User: The target is a DUF4890 domain-containing protein.

Target sequence: MTVLCSLPMSAQKRGQRLSPEEMVNKKVEQLDKVLTLTDSQEKSVRSLYTDFYSKAIKREERKAKLDELNKSIEALLTDEQKKAFTEWNSKKAERASKRKQ

Starting nanobody: QVQLVESGGGPVEAGGSLRLSCAASGRTSGIASLAWFRQAPGKEREFLSVLEVQLNRISIADSVKGRFTMSRDPAKITVYLQMNGLKPEDTAVYYCAAANFVVALSSVLPSDFDDWGQGTQVTVSS

This is the structural model for those sequences.
Amino acid sequence: MTVLCSLPMSAQKRGQRLSPEEMVNKKVEQLDKVLTLTDSQEKSVRSLYTDFYSKAIKREERKAKLDELNKSIEALLTDEQKKAFTEWNSKKAERASKRKQ
Amino acid sequence: QVQLVESGGGPVEAGGSLRLSCAASGRTSGIASLAWFRQAPGKEREFLSVLEVQLNRISIADSVKGRFTMSRDPAKITVYLQMNGLKPEDTAVYYCAAANFVVALSSVLPSDFDDWGQGTQVTVSS
């Protein structure tokens, strides 16, 4: 029966499986839409997300690791991009807060 | 258009220490990562350490952790590799390399680096 659990996932969604690489691509694309990354910024952000998704993160460490990642990304940005980044993150927090109840 | 010059190599007895330097010149404002690699005869280049310049973060490969440390000059783009407890298997040409983007530890490959120094030979005798 353990084989059954692996079956849909081993045959799983060829090319549609959400690999760490696919998650990285999604995050980089999202940031590029908001920030208009230069080529070197895009490579840096891709490397940072690749590192982030390559590691198992304990539930209690998740917020701290995300804060570290966001600080690392912010350090790469121009002042204009930082404003956009802060605004984008604030809107995400706002939407999450409104989902209460 | 970054020039990297390694120095500080040479012969050393097993158990000894060396400090390598890598001085960057040219378009140094675009350097985002500086790394140390080594290549022993007949082997592939081996990653040793990387500095993420704007993040001021240093990572060391597990194979040399505890014996090698990387540091930087706080005022300029110069990095050092302090090598202690040297062994004959540390004999190699040591290279400095630069990239124009942040290279995180889990994805460090020689191909990530566009600019390379000519290397400095370290020879550890038993």

Reply: All structures and effects on binding here are computed predictions, untested by experiment.

User: Will F101G let the binder engage the target more strongly?

Reply: No, it is predicted to engage far less strongly. Phe101, in the binder's CDR3 loop, rests against Ser40, Lys43 and Ser44 on a target helix. With glycine there, no reliable binding arrangement emerges. Removing the ring takes away a broad packing surface and may also loosen the loop. The starting design remains the baseline.

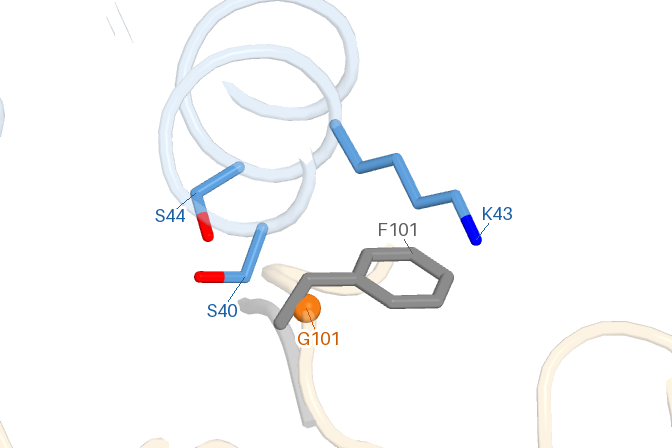
F101G is overlaid on the earlier pose near target Ser40, Lys43 and Ser44, with the old side chain gray, the new residue orange and the target blue. Each close-up shows one of several predicted models, with close polar atoms joined by dashes; a bond that most other predictions lack is treated as absent in the text.

User: Compared with the baseline, does F101G+S106N improve binding?

Reply: No, predicted binding declines sharply. Besides removing the ring, this round replaces the binder's Ser106, a CDR3 residue that lies against target Asp51 and hydrogen-bonds to it. Again the binder cannot be placed with confidence. Asparagine does not rescue the glycine variant, though its own effect is unclear.

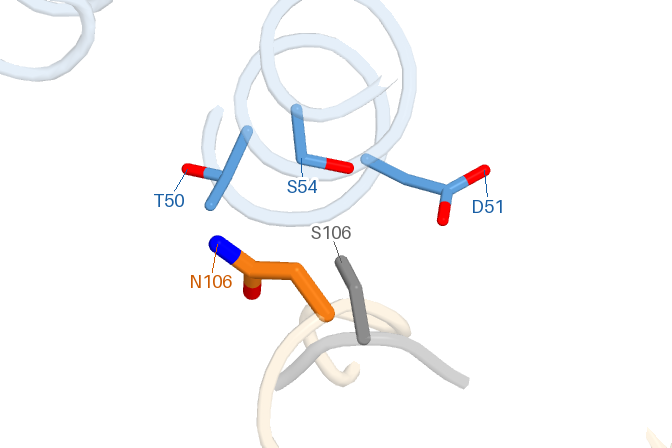
S106N is superimposed on the earlier pose beside target Thr50, Asp51 and Ser54.

User: True or false: F101L+S106T changes binding very little relative to the baseline.

Reply: False; modeled binding deteriorates greatly, and the complex is too uncertain to assign new contacts. Leucine keeps binder position 101 hydrophobic, and threonine keeps a hydroxyl at 106. Losing the flat aromatic face against the target helix is a plausible cause, but this round cannot separate the swaps.

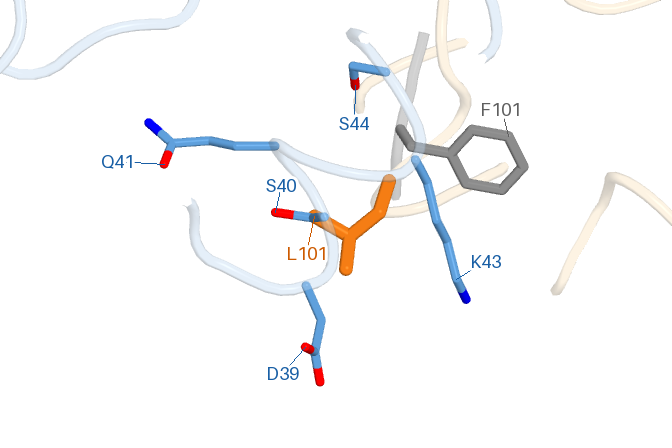
F101L is laid onto the earlier pose near target Ser40, Lys43 and Ser44.

User: Does the L105R variant bind more tightly than the baseline?

Reply: Yes, it is predicted to bind more tightly, and it becomes the baseline. At binder position 105 in CDR3, leucine and arginine both only graze target Asp51, while the binder's Ala104 stops packing against target Ser47. Arginine's positive charge might attract the aspartate from a distance, but the contacts do not explain the gain.

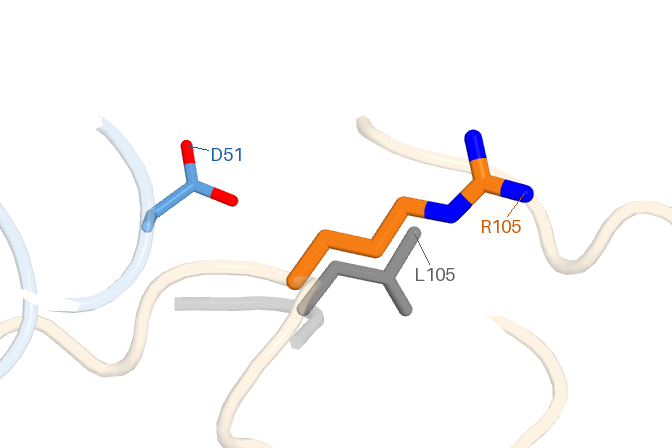
L105R is shown beside target Asp51.

User: Will adding Q54P make the binder engage more strongly?

Reply: Yes, far more strongly in the prediction. The binder's Gln54, in CDR2, touches target Ala75 and hydrogen-bonds to its backbone. Proline instead settles against target Leu76, and the binder's Ser106 loses a hydrogen bond to target Ser54. A nonpolar ring against leucine, perhaps with a stiffer loop, seems to outweigh the lost bonds. The baseline now carries Q54P+L105R.

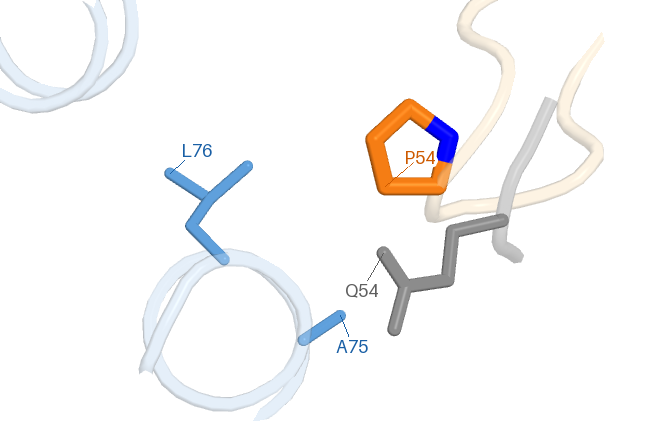
Q54P appears with target Ala75 and Leu76.

User: Does E52Q+R105L improve binding over that baseline?

Reply: Yes, computed binding improves greatly. In the binder's CDR2, Glu52 brushes target Leu48, whereas Gln52 has no lasting target contact. The restored Leu105 now hydrogen-bonds through its backbone to target Asp51, although the binder's Phe101 loses its packing on target Ser40.

Removing a charge near a hydrophobic residue may help, as may the new bond, but neither swap is isolated here. Both carry forward, making the baseline the starting sequence with E52Q+Q54P.

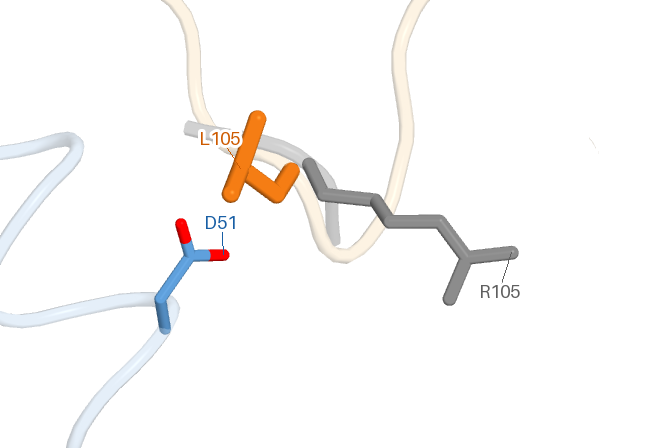
R105L is drawn next to target Asp51.

User: True or false: R57Q+V102H makes little difference to binding.

Reply: False; predicted binding deteriorates severely. The binder's Arg57, in CDR2, hydrogen-bonds to target Ser72, which the shorter glutamine hardly reaches. In CDR3, His102 keeps valine's backbone bonds to target Ser44 and Ser47 and extends to target Leu76. The binder's Pro54 leaves Leu76 and, along with its neighbor Leu55, meets target Ala75. The lost bond or the rearranged packing could be responsible, so neither swap alone takes the blame.

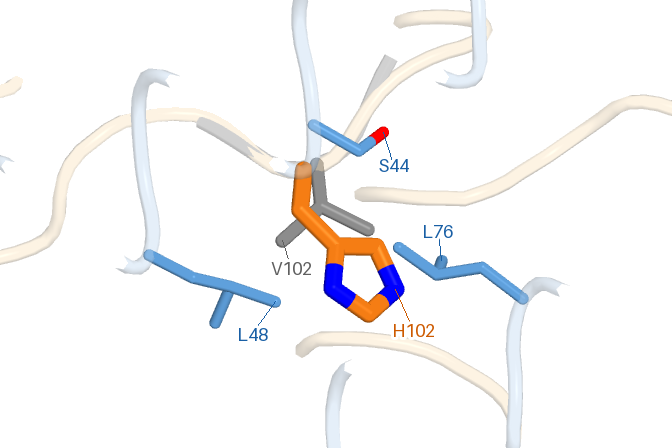
V102H is shown among target Ser44, Leu48 and Leu76.

User: Does the L55K variant hold the target more tightly than the baseline does?

Reply: No, it is expected to hold far less tightly. Leu55, in the binder's CDR2, sits against target Ser72, while lysine makes only glancing contact. The binder also loses Pro54's packing on target Leu76 and Asn100's hydrogen bonds to target Ser40. A flexible, charged side chain seems poorly suited to this spot, with effects reaching both loops.

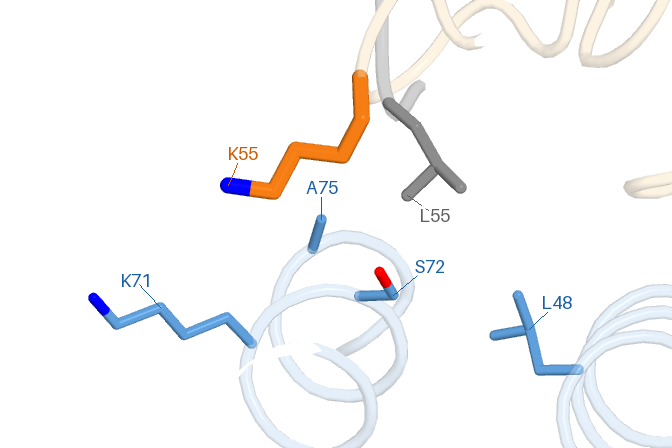
L55K appears with target Leu48, Lys71, Ser72 and Ala75.

User: Will A104V let the binder engage more strongly?

Reply: No, less strongly, according to the prediction. The binder's Ala104, in CDR3, nestles against target Ser47 and makes a backbone hydrogen bond to it. Valine touches both Ser47 and target Thr50 but loses that bond. Its branched side chain may be too bulky where the loop runs close to the helix.

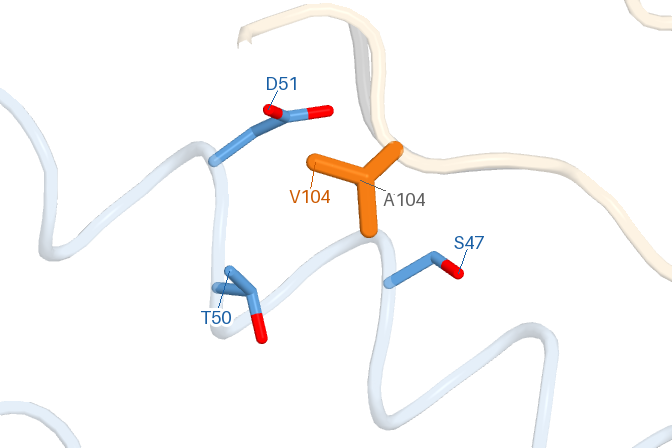
A104V is drawn with target Ser47, Thr50 and Asp51.

User: Against the baseline, is binding improved with A104P+L105P?

Reply: No, modeled binding declines steeply. The binder's Pro104 lies against target Ser47 and Asp51 without alanine's backbone bond, and Pro105 loses leucine's bond to Asp51 and has no stable contact. Also gone are the backbone bond from binder Ser106 to Asp51 and one bond from binder Asn100 to target Ser40. Proline lacks a backbone NH and restricts loop shape, so two in succession may distort this stretch.

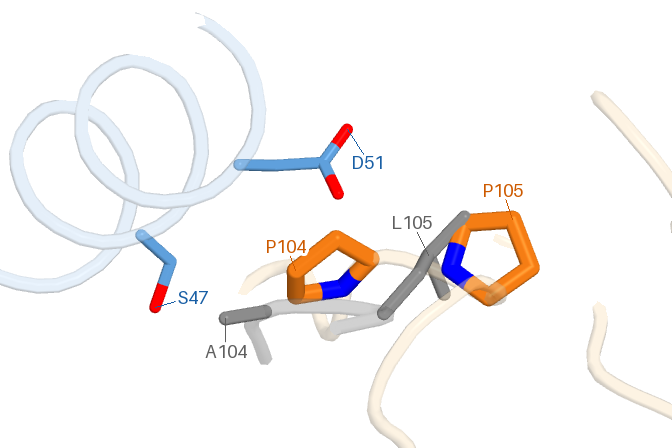
A104P+L105P is shown beside target Ser47 and Asp51.

User: True or false: F101Y+S106N leaves binding close to the baseline's.

Reply: True; predicted binding is about the same, so the baseline stays. The binder's Tyr101 rests on target Lys43 and Ser44, as phenylalanine does. Its Asn106 keeps the backbone bond to target Asp51, loses serine's side-chain bond and touches target Ser54. Set beside the glycine and leucine variants, this suggests that an aromatic ring matters at binder position 101, though those rounds use an earlier baseline.

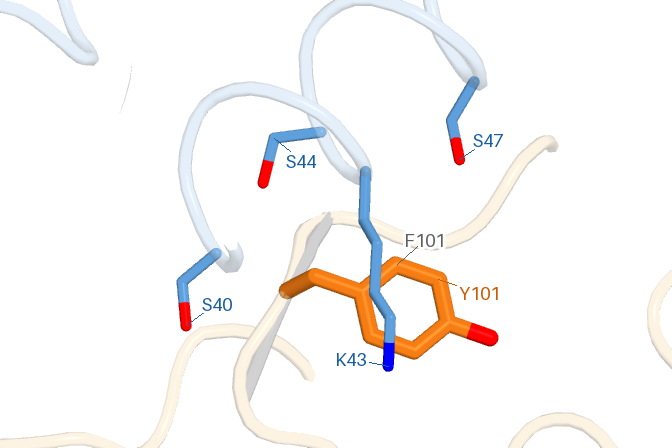
F101Y appears with target Ser40, Lys43, Ser44 and Ser47.

User: Does L105K+S106K bind more tightly than the baseline?

Reply: No, it is predicted to bind far less tightly. The binder's Lys105 only skims target Asp51, losing leucine's backbone bond. Its Lys106 keeps a backbone bond to Asp51 but lacks serine's side-chain bond and brings a positive charge near target Lys55. Binder Ala104 gains contact with Asp51, while binder Val102 loses its bond to target Ser47. Repulsion and lost bonds probably both contribute, though each swap's share is unknown.

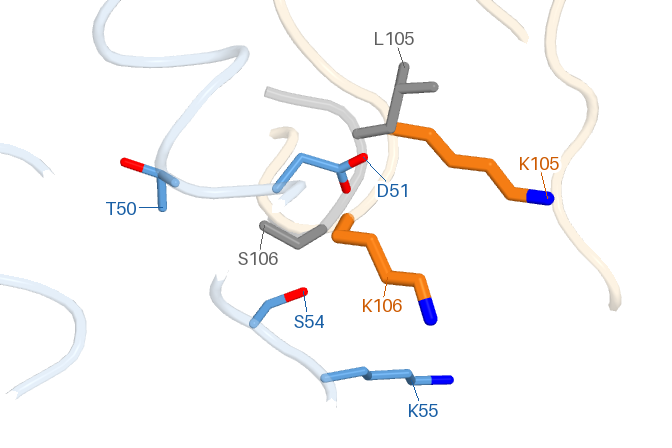
L105K+S106K is drawn with target Thr50, Asp51, Ser54 and Lys55.

User: Will A104L strengthen the binder's hold on the target?

Reply: No, the computed hold is weaker. The binder's Leu104 retains alanine's backbone bond and packing with target Ser47 and spreads onto target Thr50 and Asp51, but binder Ser106 loses its side-chain bond to Asp51. As with valine, extra packing comes with a lost hydrogen bond, suggesting there is little room here.

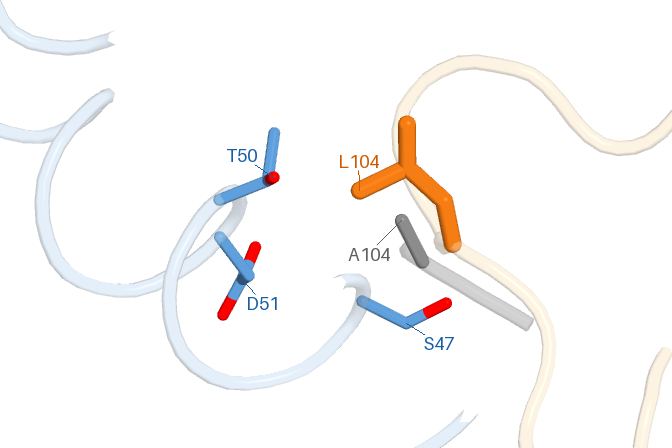
A104L is shown near target Ser47, Thr50 and Asp51.

User: Does S106T alone improve binding over the baseline?

Reply: No, predicted binding is on a par, and the swap is not kept. The binder's Thr106 preserves both of serine's hydrogen bonds to target Asp51 and adds a bond and packing with target Ser54. A small hydroxyl side chain seems sufficient either way. This also points toward F101L as the trouble in F101L+S106T, although the baseline differs.

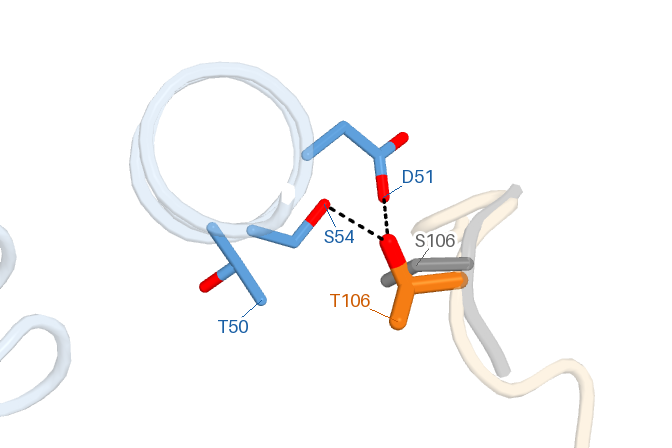
S106T appears beside target Thr50, Asp51 and Ser54.

User: True or false: compared with the baseline, V102L changes binding very little.

Reply: True, as modeled, so valine stays. The binder's Leu102 keeps the backbone bonds to target Ser44 and Ser47 and reaches target Leu48 and Leu76. However, binder Pro54 loses contact with Leu76, and binder Asn100 loses its bonds to target Ser40. The added hydrophobic packing may simply offset those losses.

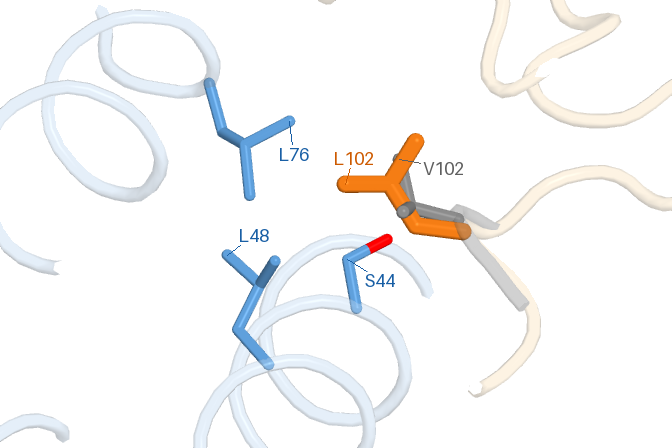
V102L is drawn among target Ser44, Leu48 and Leu76.

User: Does A104P by itself bind more tightly than the baseline?

Reply: No, it is expected to bind about as tightly, and alanine stays. The binder's Pro104 still rests on target Ser47 but gives up the backbone bond, and binder Phe101 loses its packing on target Ser44. Compactness may therefore matter more at 104 than that bond does. The large predicted drop with A104P+L105P probably comes from L105P or from having the prolines adjacent.

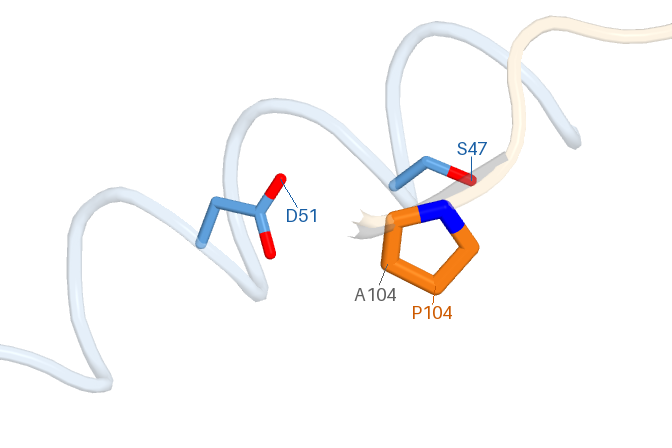
A104P is shown with target Ser47 and Asp51.

User: Which design comes out best overall?

Reply: The best is the starting nanobody with E52Q+Q54P, both in CDR2, with position 105 back at its original leucine. It is predicted to bind far better than the start, and its interface is modeled with confidence.

Final sequence: QVQLVESGGGPVEAGGSLRLSCAASGRTSGIASLAWFRQAPGKEREFLSVLQVPLNRISIADSVKGRFTMSRDPAKITVYLQMNGLKPEDTAVYYCAAANFVVALSSVLPSDFDDWGQGTQVTVSS

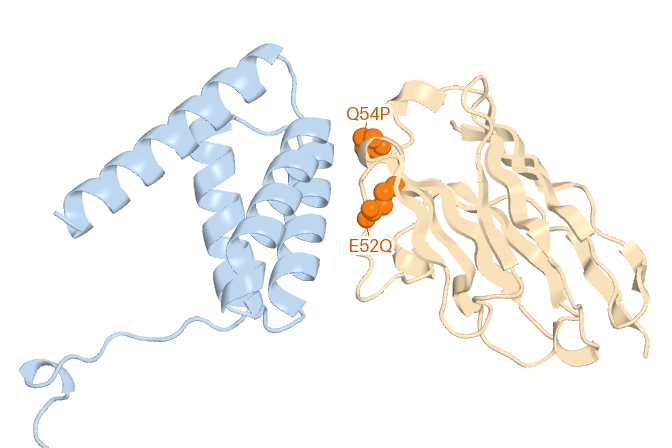
The final complex has the target in pale blue and the binder in pale orange, with the E52Q+Q54P side chains as orange spheres.

User: What does this target want from a binder?

Reply: In the binder's CDR2, the predictions favor nonpolar packing, with Pro54 against target Leu76 and Leu55 against target Ser72. They also favor designs with neutral Gln52 and with Arg57 bonding to Ser72, though both are judged only through paired swaps.

In CDR3, they favor an aromatic ring at 101 against target Lys43 and Ser44, valine or leucine at 102, compact alanine or proline at 104, and a small, neutral polar residue at 106. Much of this loop's contact runs through backbone hydrogen bonds: binder Asn100 to target Ser40, binder Val102 to target Ser44 and Ser47, and binder Leu105 and Ser106 to target Asp51.

The predictions argue against removing the binder's ring at 101, putting lysine at 55 or a bulky branched residue at 104, and using R57Q+V102H, A104P+L105P or L105K+S106K. Added contacts alone do not ensure better predicted binding, especially when they displace existing ones.